# Designing a minibinder for the tryptophan loop of a flavin reductase

The most distinctive residue at this site is a tryptophan, the first of two in a row on a loop of the flavin reductase from a Chloroflexota bacterium. The site also includes a β-strand and several aspartates, and the binder is a 63-residue miniprotein. Every structure and change in binding described here is a computational prediction, not an experimental observation.

Target sequence: MQSESHLYFERSDRSDLAASAVRAITKPGSIGWISTLAPDGSARLSAFDDFGLVGTIEPAVMFAGSGISVGGFMSNAINHARRSRDFTANLANADLRHQLSATDWWGQEFEAVGVMPAPGRSVGCPRVAESPISVECRVVGVVDLPCLVTDVENVVVFGHITGIHIDPRIITPAGLDPTKIVPIPRSPDFDLD

Starting binder: MTDPQKLYKAIVEILKSGAITEEEVIITVEVEGKKFPVKVKKKGNKLAAQIPRKHQRYLRRLL

In the starting design, the binder's third strand pairs with the target's strand, Leu47 and Ala49 making backbone hydrogen bonds to target Val70 and Ile68. The binder's first helix covers the same two residues, while its second helix points arginines at target Asp49, Asp50 and Asp189. Each candidate is built on and compared with the current lead, meaning the best design so far. Substitutions always refer to the binder.

## The paired strand and its flanking helices

A48S+Q50S: a worse binder, by prediction. On the third strand, Ala48 rests against target Met74, while Gln50 lies against target Trp105 and Trp106 and hydrogen bonds to the latter's backbone. The serines keep those neighbors and each bonds to a tryptophan, but the bond from position 50 to the backbone disappears. Serine may be too short to replace glutamine, although neither change is tested alone.

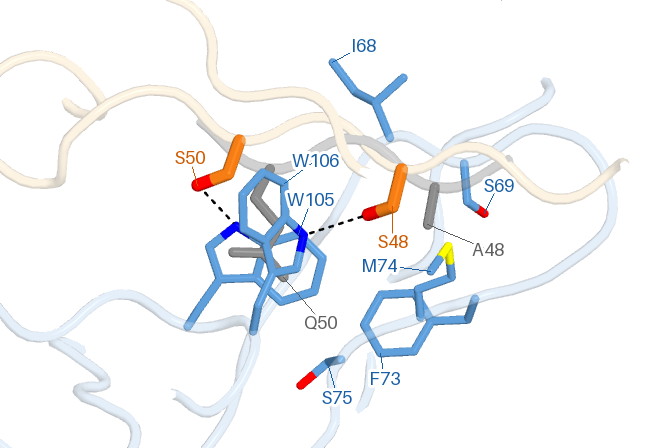
A48S+Q50S near target Met74, Trp105 and Trp106, with old side chains in gray, new ones in orange and target residues in blue. Only one of the repeated predictions is pictured each time, with dashes for its possible hydrogen bonds; the description keeps to bonds found in a majority of the models.

Our model suggests that L47F+P52H enhances recognition of the target. Phe47 keeps the backbone bond to target Val70 and adds packing against it. In the loop after the strand, Pro52 has no consistent partner, whereas His52 reaches target Asp104 and Trp105. Either new ring could help by covering more surface, and both go forward in the new lead.

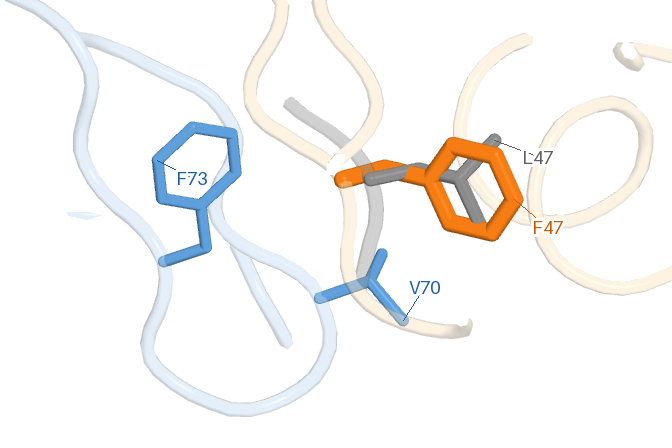
L47F beside target Val70 and Phe73.

R60F, applied to this lead, is predicted to yield a looser binder. Arg60, in the loop after the second helix, forms a salt bridge with target Asp50, and phenylalanine finds no lasting contact in its place. The likely cost is giving up a complementary charge for a ring with nothing to rest on.

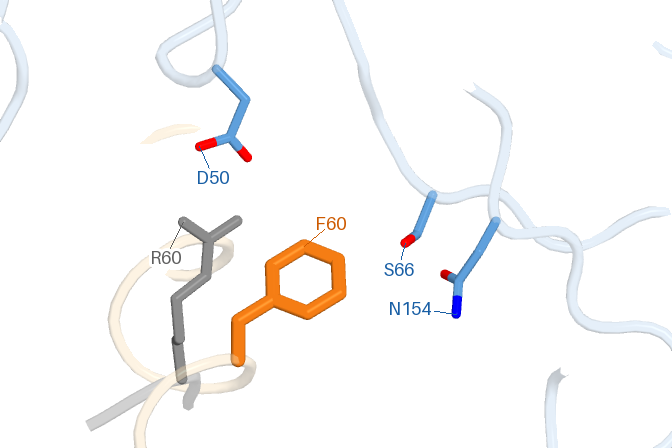
R60F with target Asp50, Ser66 and Asn154.

Grafting L15I onto the current lead leaves its predicted grip about the same. Both isomers touch target Val70 from the first helix, so this hydrophobic contact seems to tolerate either shape. The lead keeps Leu15.

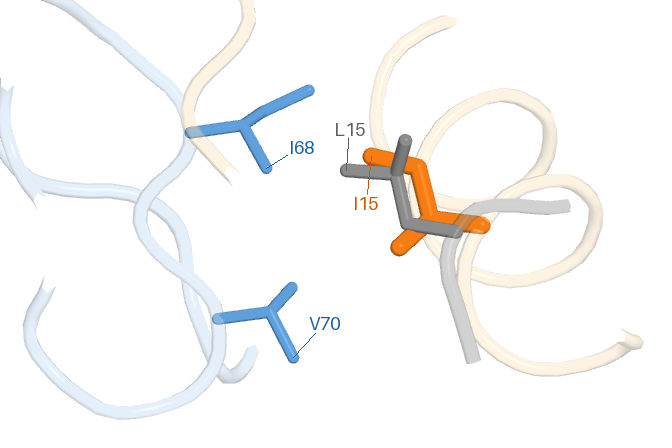
L15I next to target Ile68 and Val70.

The model suggests that Q50W+Y58H leaves affinity lower than before. In the lead, Gln50 bonds to the backbone of target Asp104 and Trp106 and lies against both tryptophans. Trp50 trades all of that for contact with target Asn76. On the second helix, Tyr58 has no stable partner at this stage, and His58 only grazes target Asp191. Together with the serine result, this suggests that glutamine's reach and amide group suit position 50, though both tests include a second substitution.

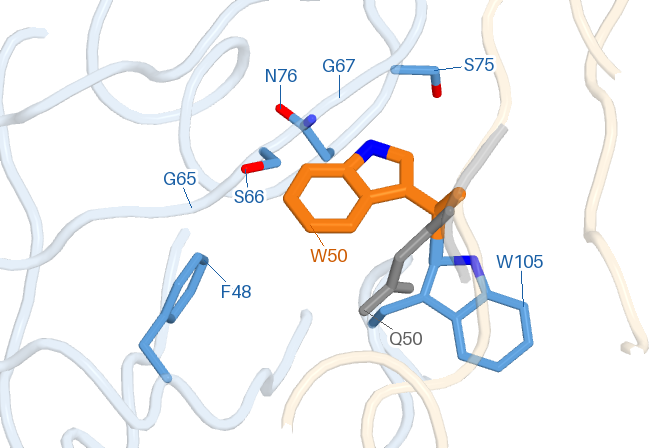
Q50W among target Ser66, Asn76 and Trp105.

## The second strand and the contacts around it

K41Q+K42R: a better binder, according to the model. On the second strand, Lys41 touches target Phe73 and hydrogen bonds to Ser75, but it also sits near the target's positively charged Arg44. Gln41 keeps both contacts without the charge, while position 42 only brushes Phe73 before and after. Relief of repulsion is a plausible explanation, and the pair joins the lead together.

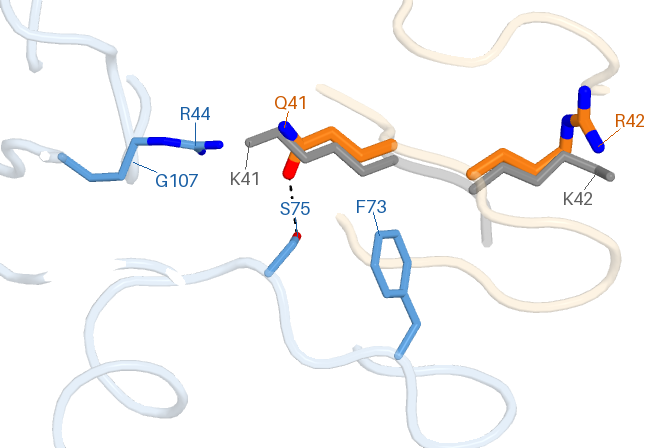
K41Q+K42R with target Arg44, Phe73 and Ser75.

Our model suggests that F47L+R57Y severely hinders recognition. Returning to Leu47 preserves the strand pairing but loses the packing on target Val70. On the second helix, Tyr57 retains arginine's hydrogen bond to the backbone of target Ser187, but cannot form its salt bridges to Asp50 and Asp189. Either loss could contribute.

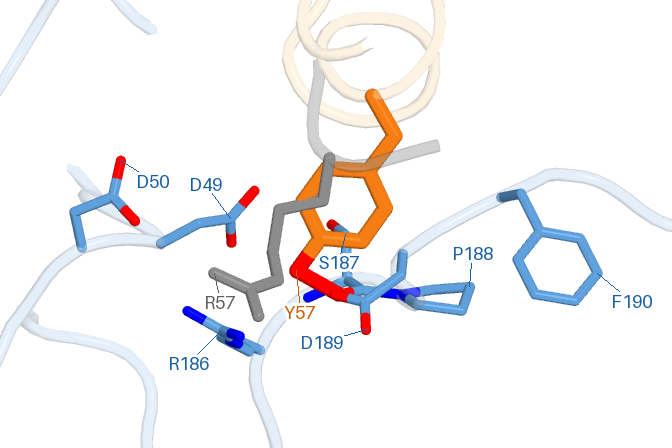
R57Y near target Asp50, Ser187, Pro188 and Asp189.

K9E, applied to the current lead, yields what is predicted to be a tighter binder. Lys9 on the first helix leans on target Val149, which Glu9 hardly reaches. Elsewhere, binder Tyr58 gains contact with target Asp189, and binder Arg57 loses its salt bridges. These contacts do not readily explain the gain, but Glu9 is carried forward.

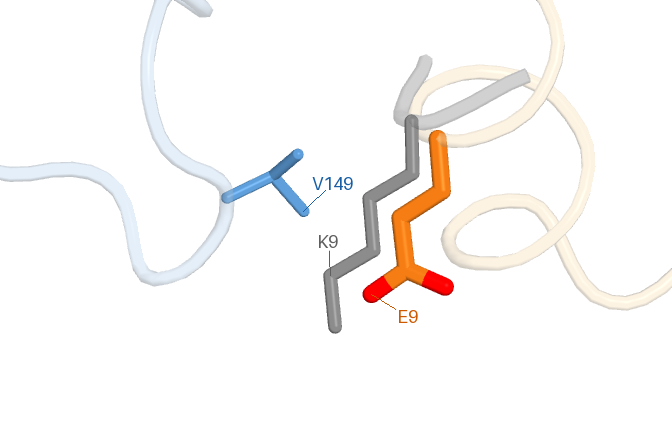
K9E beside target Val149.

Adding V38I+R42W to the lead greatly loosens its modelled grip. Both positions are on the second strand, and old and new side chains alike only skim the target, at Trp105 for position 38 and Phe73 for position 42. Farther away, binder Lys34 loses its salt bridge to target Asp191, and binder Lys39 and Gln50 lose bonds to the backbone of target Trp106 and Asp104. The extra bulk may shift how the sheet sits.

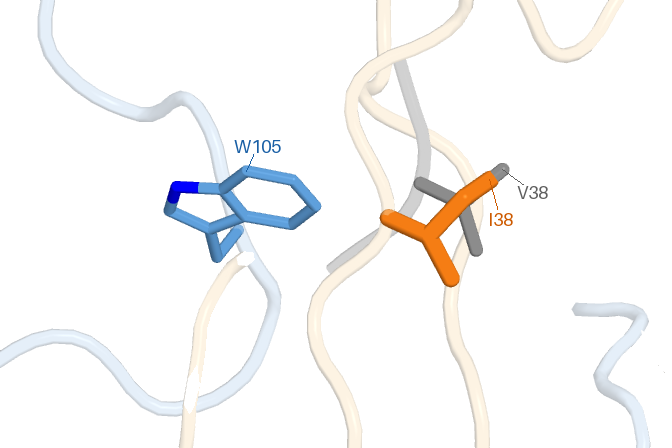
V38I next to target Trp105.

The model puts affinity far lower after Q5H+Y58F. On the first helix, His5 keeps glutamine's contact with target Val149 and adds Leu148. Phe58 lies along target Asp189, Phe190 and Asp191 just as tyrosine does, while binder Lys39 loses its bond to the target Trp106 backbone. Tyrosine's hydroxyl may suit this acidic loop, but the contacts hardly account for so large a drop, and His5 could share responsibility.

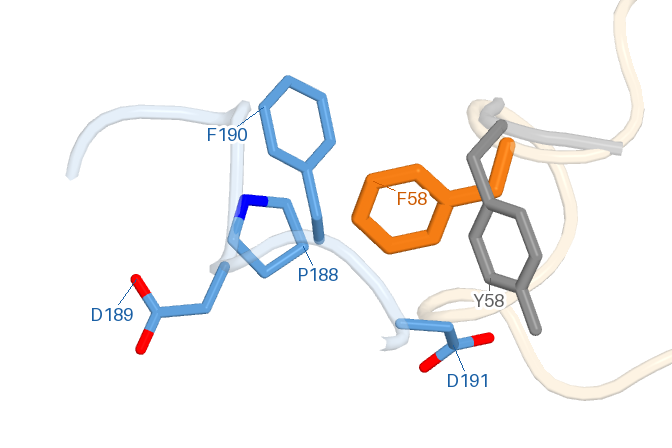
Y58F against target Asp189, Phe190 and Asp191.

K43E: a weaker binder in the prediction. Lysine and glutamate both rest on target Phe73 from the second strand, and binder Arg57 even regains its salt bridges. One reading is that an electron-rich aromatic ring prefers a long, positive neighbor to a carboxylate.

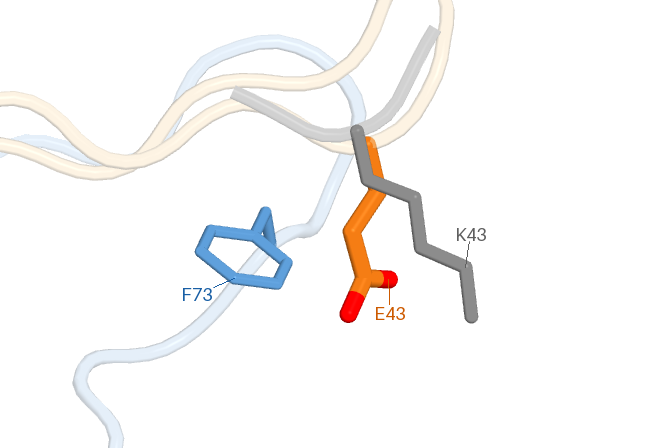
K43E beside target Phe73.

Our model suggests that I11V+K39P strongly impairs recognition. Val11 still meets target Ile68 from the first helix, as isoleucine does. Lys39 lies along target Trp105 and bonds to the Trp106 backbone, whereas Pro39 touches both tryptophans without that bond. Binder Ile26, Lys34 and Gln50 also lose contacts. Proline lacks a backbone NH and fits poorly within strands, so distortion of the sheet is a reasonable suspicion, though the smaller Val11 may matter too.

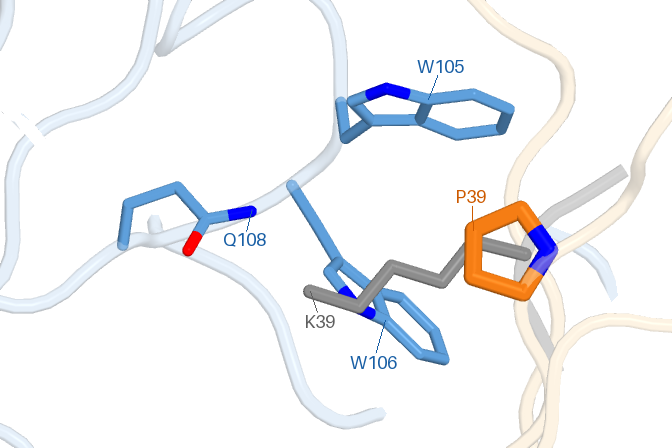
K39P with target Trp105, Trp106 and Gln108.

## The acidic loops

R53I+R57L, applied to the lead, is expected to yield a far looser binder. From the second helix, Arg53 forms salt bridges with target Asp49 and Asp104, Arg57 lies against Asp49 and Asp189, and both hydrogen bond to target Ser187. The model cannot place the variant reliably, so its contacts are unknown. Aliphatic side chains presumably offer little to such a charged, polar patch.

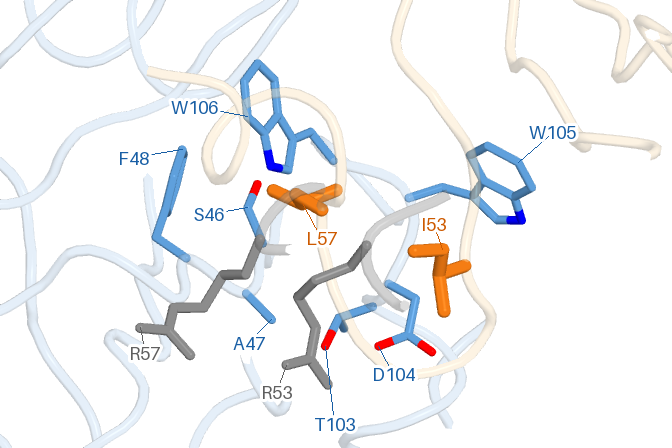
R53I+R57L laid onto the earlier design's pose, near target Ala47, Asp104 and Trp105.

Grafting H52S+Y58L onto the lead sharply weakens its computed grip. Ser52 still touches target Trp105 but loses histidine's contact with Asp104, and binder Gln50 loses its bond to that residue's backbone. Leu58 stays on target Asp189 and Phe190 but exchanges Asp191 for Leu192, and the salt bridge from binder Lys34 also goes. The smaller side chains may fill these spaces less well than the rings do.

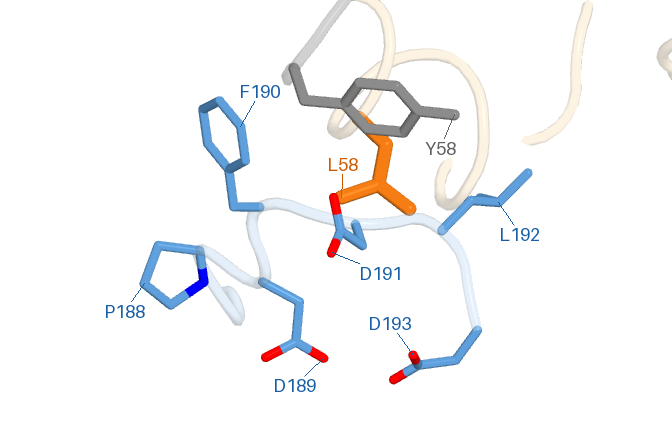
Y58L among target Asp189, Phe190, Asp191 and Leu192.

The model suggests that K34R+K43Q lowers affinity. On the second strand, Arg34 preserves lysine's salt bridge to target Asp191, and Gln43 preserves the packing on target Phe73, so no lost contact explains the result. Like K43E, this candidate removes the positive charge at position 43, which hints that the charge is useful.

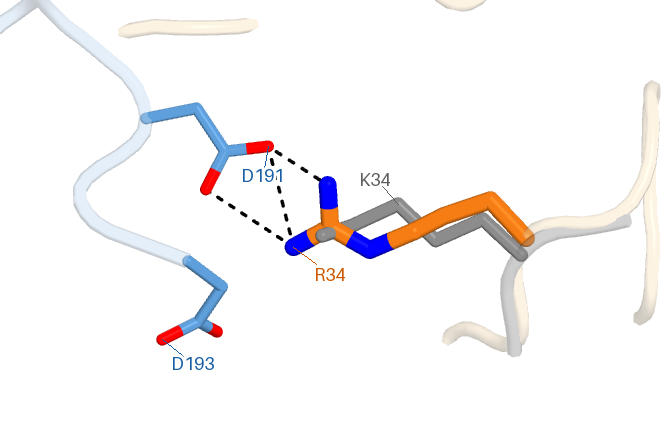
K34R near target Asp191 and Asp193.

## The first helix and the phenylalanine loop

Y8F+K43E: a much worse binder, as modelled. Tyr8 sits against target Ile68 and Val152, and Phe8 adds Val149 and Asp151 to those contacts. Position 43 remains on target Phe73. K43E is already unfavorable alone, and the larger drop here suggests that removing the hydroxyl costs something further, even though the ring touches more residues.

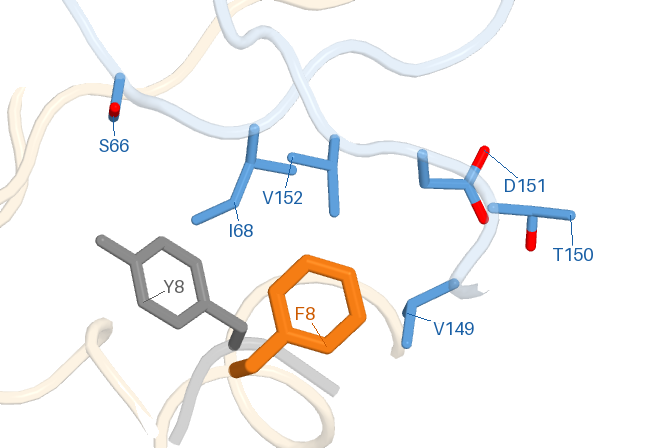
Y8F with target Ile68, Val149, Asp151 and Val152.

Our model suggests that K16Q+K46E hinders recognition. Lys16 on the first helix touches target Val70 and forms a salt bridge with Asp151, while Gln16 offers only a hydrogen bond to that aspartate. On the third strand, Glu46 keeps lysine's contacts with target Gly71 and Phe73. The lost ion pair could be responsible, as could another carboxylate beside Phe73.

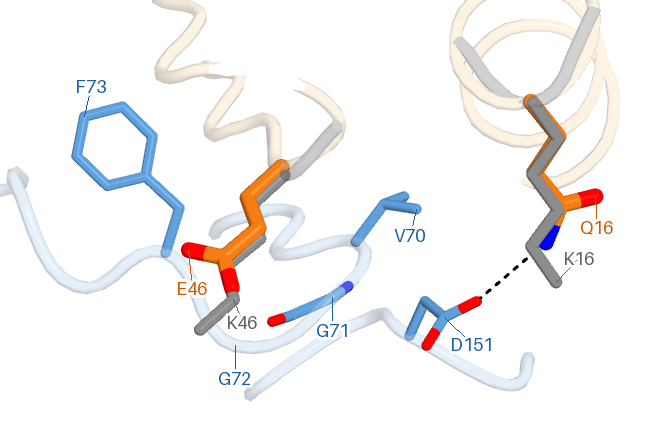
K16Q+K46E near target Val70, Gly71, Phe73 and Asp151.

## The interface as a whole

The best design is the lead established by K9E. It carries K9E+K41Q+K42R+L47F+P52H and is predicted to bind far better than the start, with a confidently modelled interface.

Final binder: MTDPQKLYEAIVEILKSGAITEEEVIITVEVEGKKFPVKVQRKGNKFAAQIHRKHQRYLRRLL

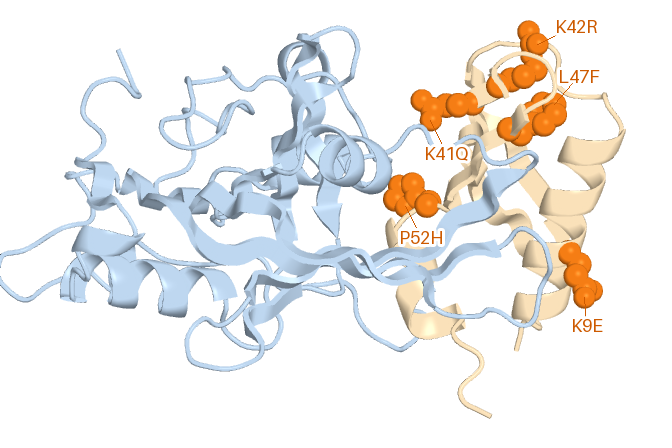
The final complex, with the target in pale blue, the binder in pale orange and side chains that differ from the start as orange spheres.

The predictions favor a binder that pairs its backbone at positions 47 and 49 with target Val70 and Ile68, then covers those residues with aromatic and aliphatic side chains: Tyr8, Ile11, Phe47 and leucine or isoleucine at 15. At the target's tryptophan loop, they favor binder Lys39 and Gln50, which combine packing with hydrogen bonds to the backbone, alongside a histidine ring at 52.

Preferences for charge appear to be local. The favored binder faces the target's aspartates with Lys16, Lys34, Arg53, Arg57 and Arg60, lays Tyr58 along the loop around target Asp189, and keeps Lys43 and Lys46 beside target Phe73. It also has a neutral Gln41 where lysine would approach target Arg44, and glutamate at the peripheral position 9.

The predictions argue against hydrophobic replacements for the arginines facing aspartates, acidic residues beside target Phe73, proline or extra bulk in the second strand, much smaller or larger residues at 50, and removing the tyrosine hydroxyls. The preferences for Glu9, Lys43 and Arg60 rest on single substitutions, while most of the others come from pairs and are less certain.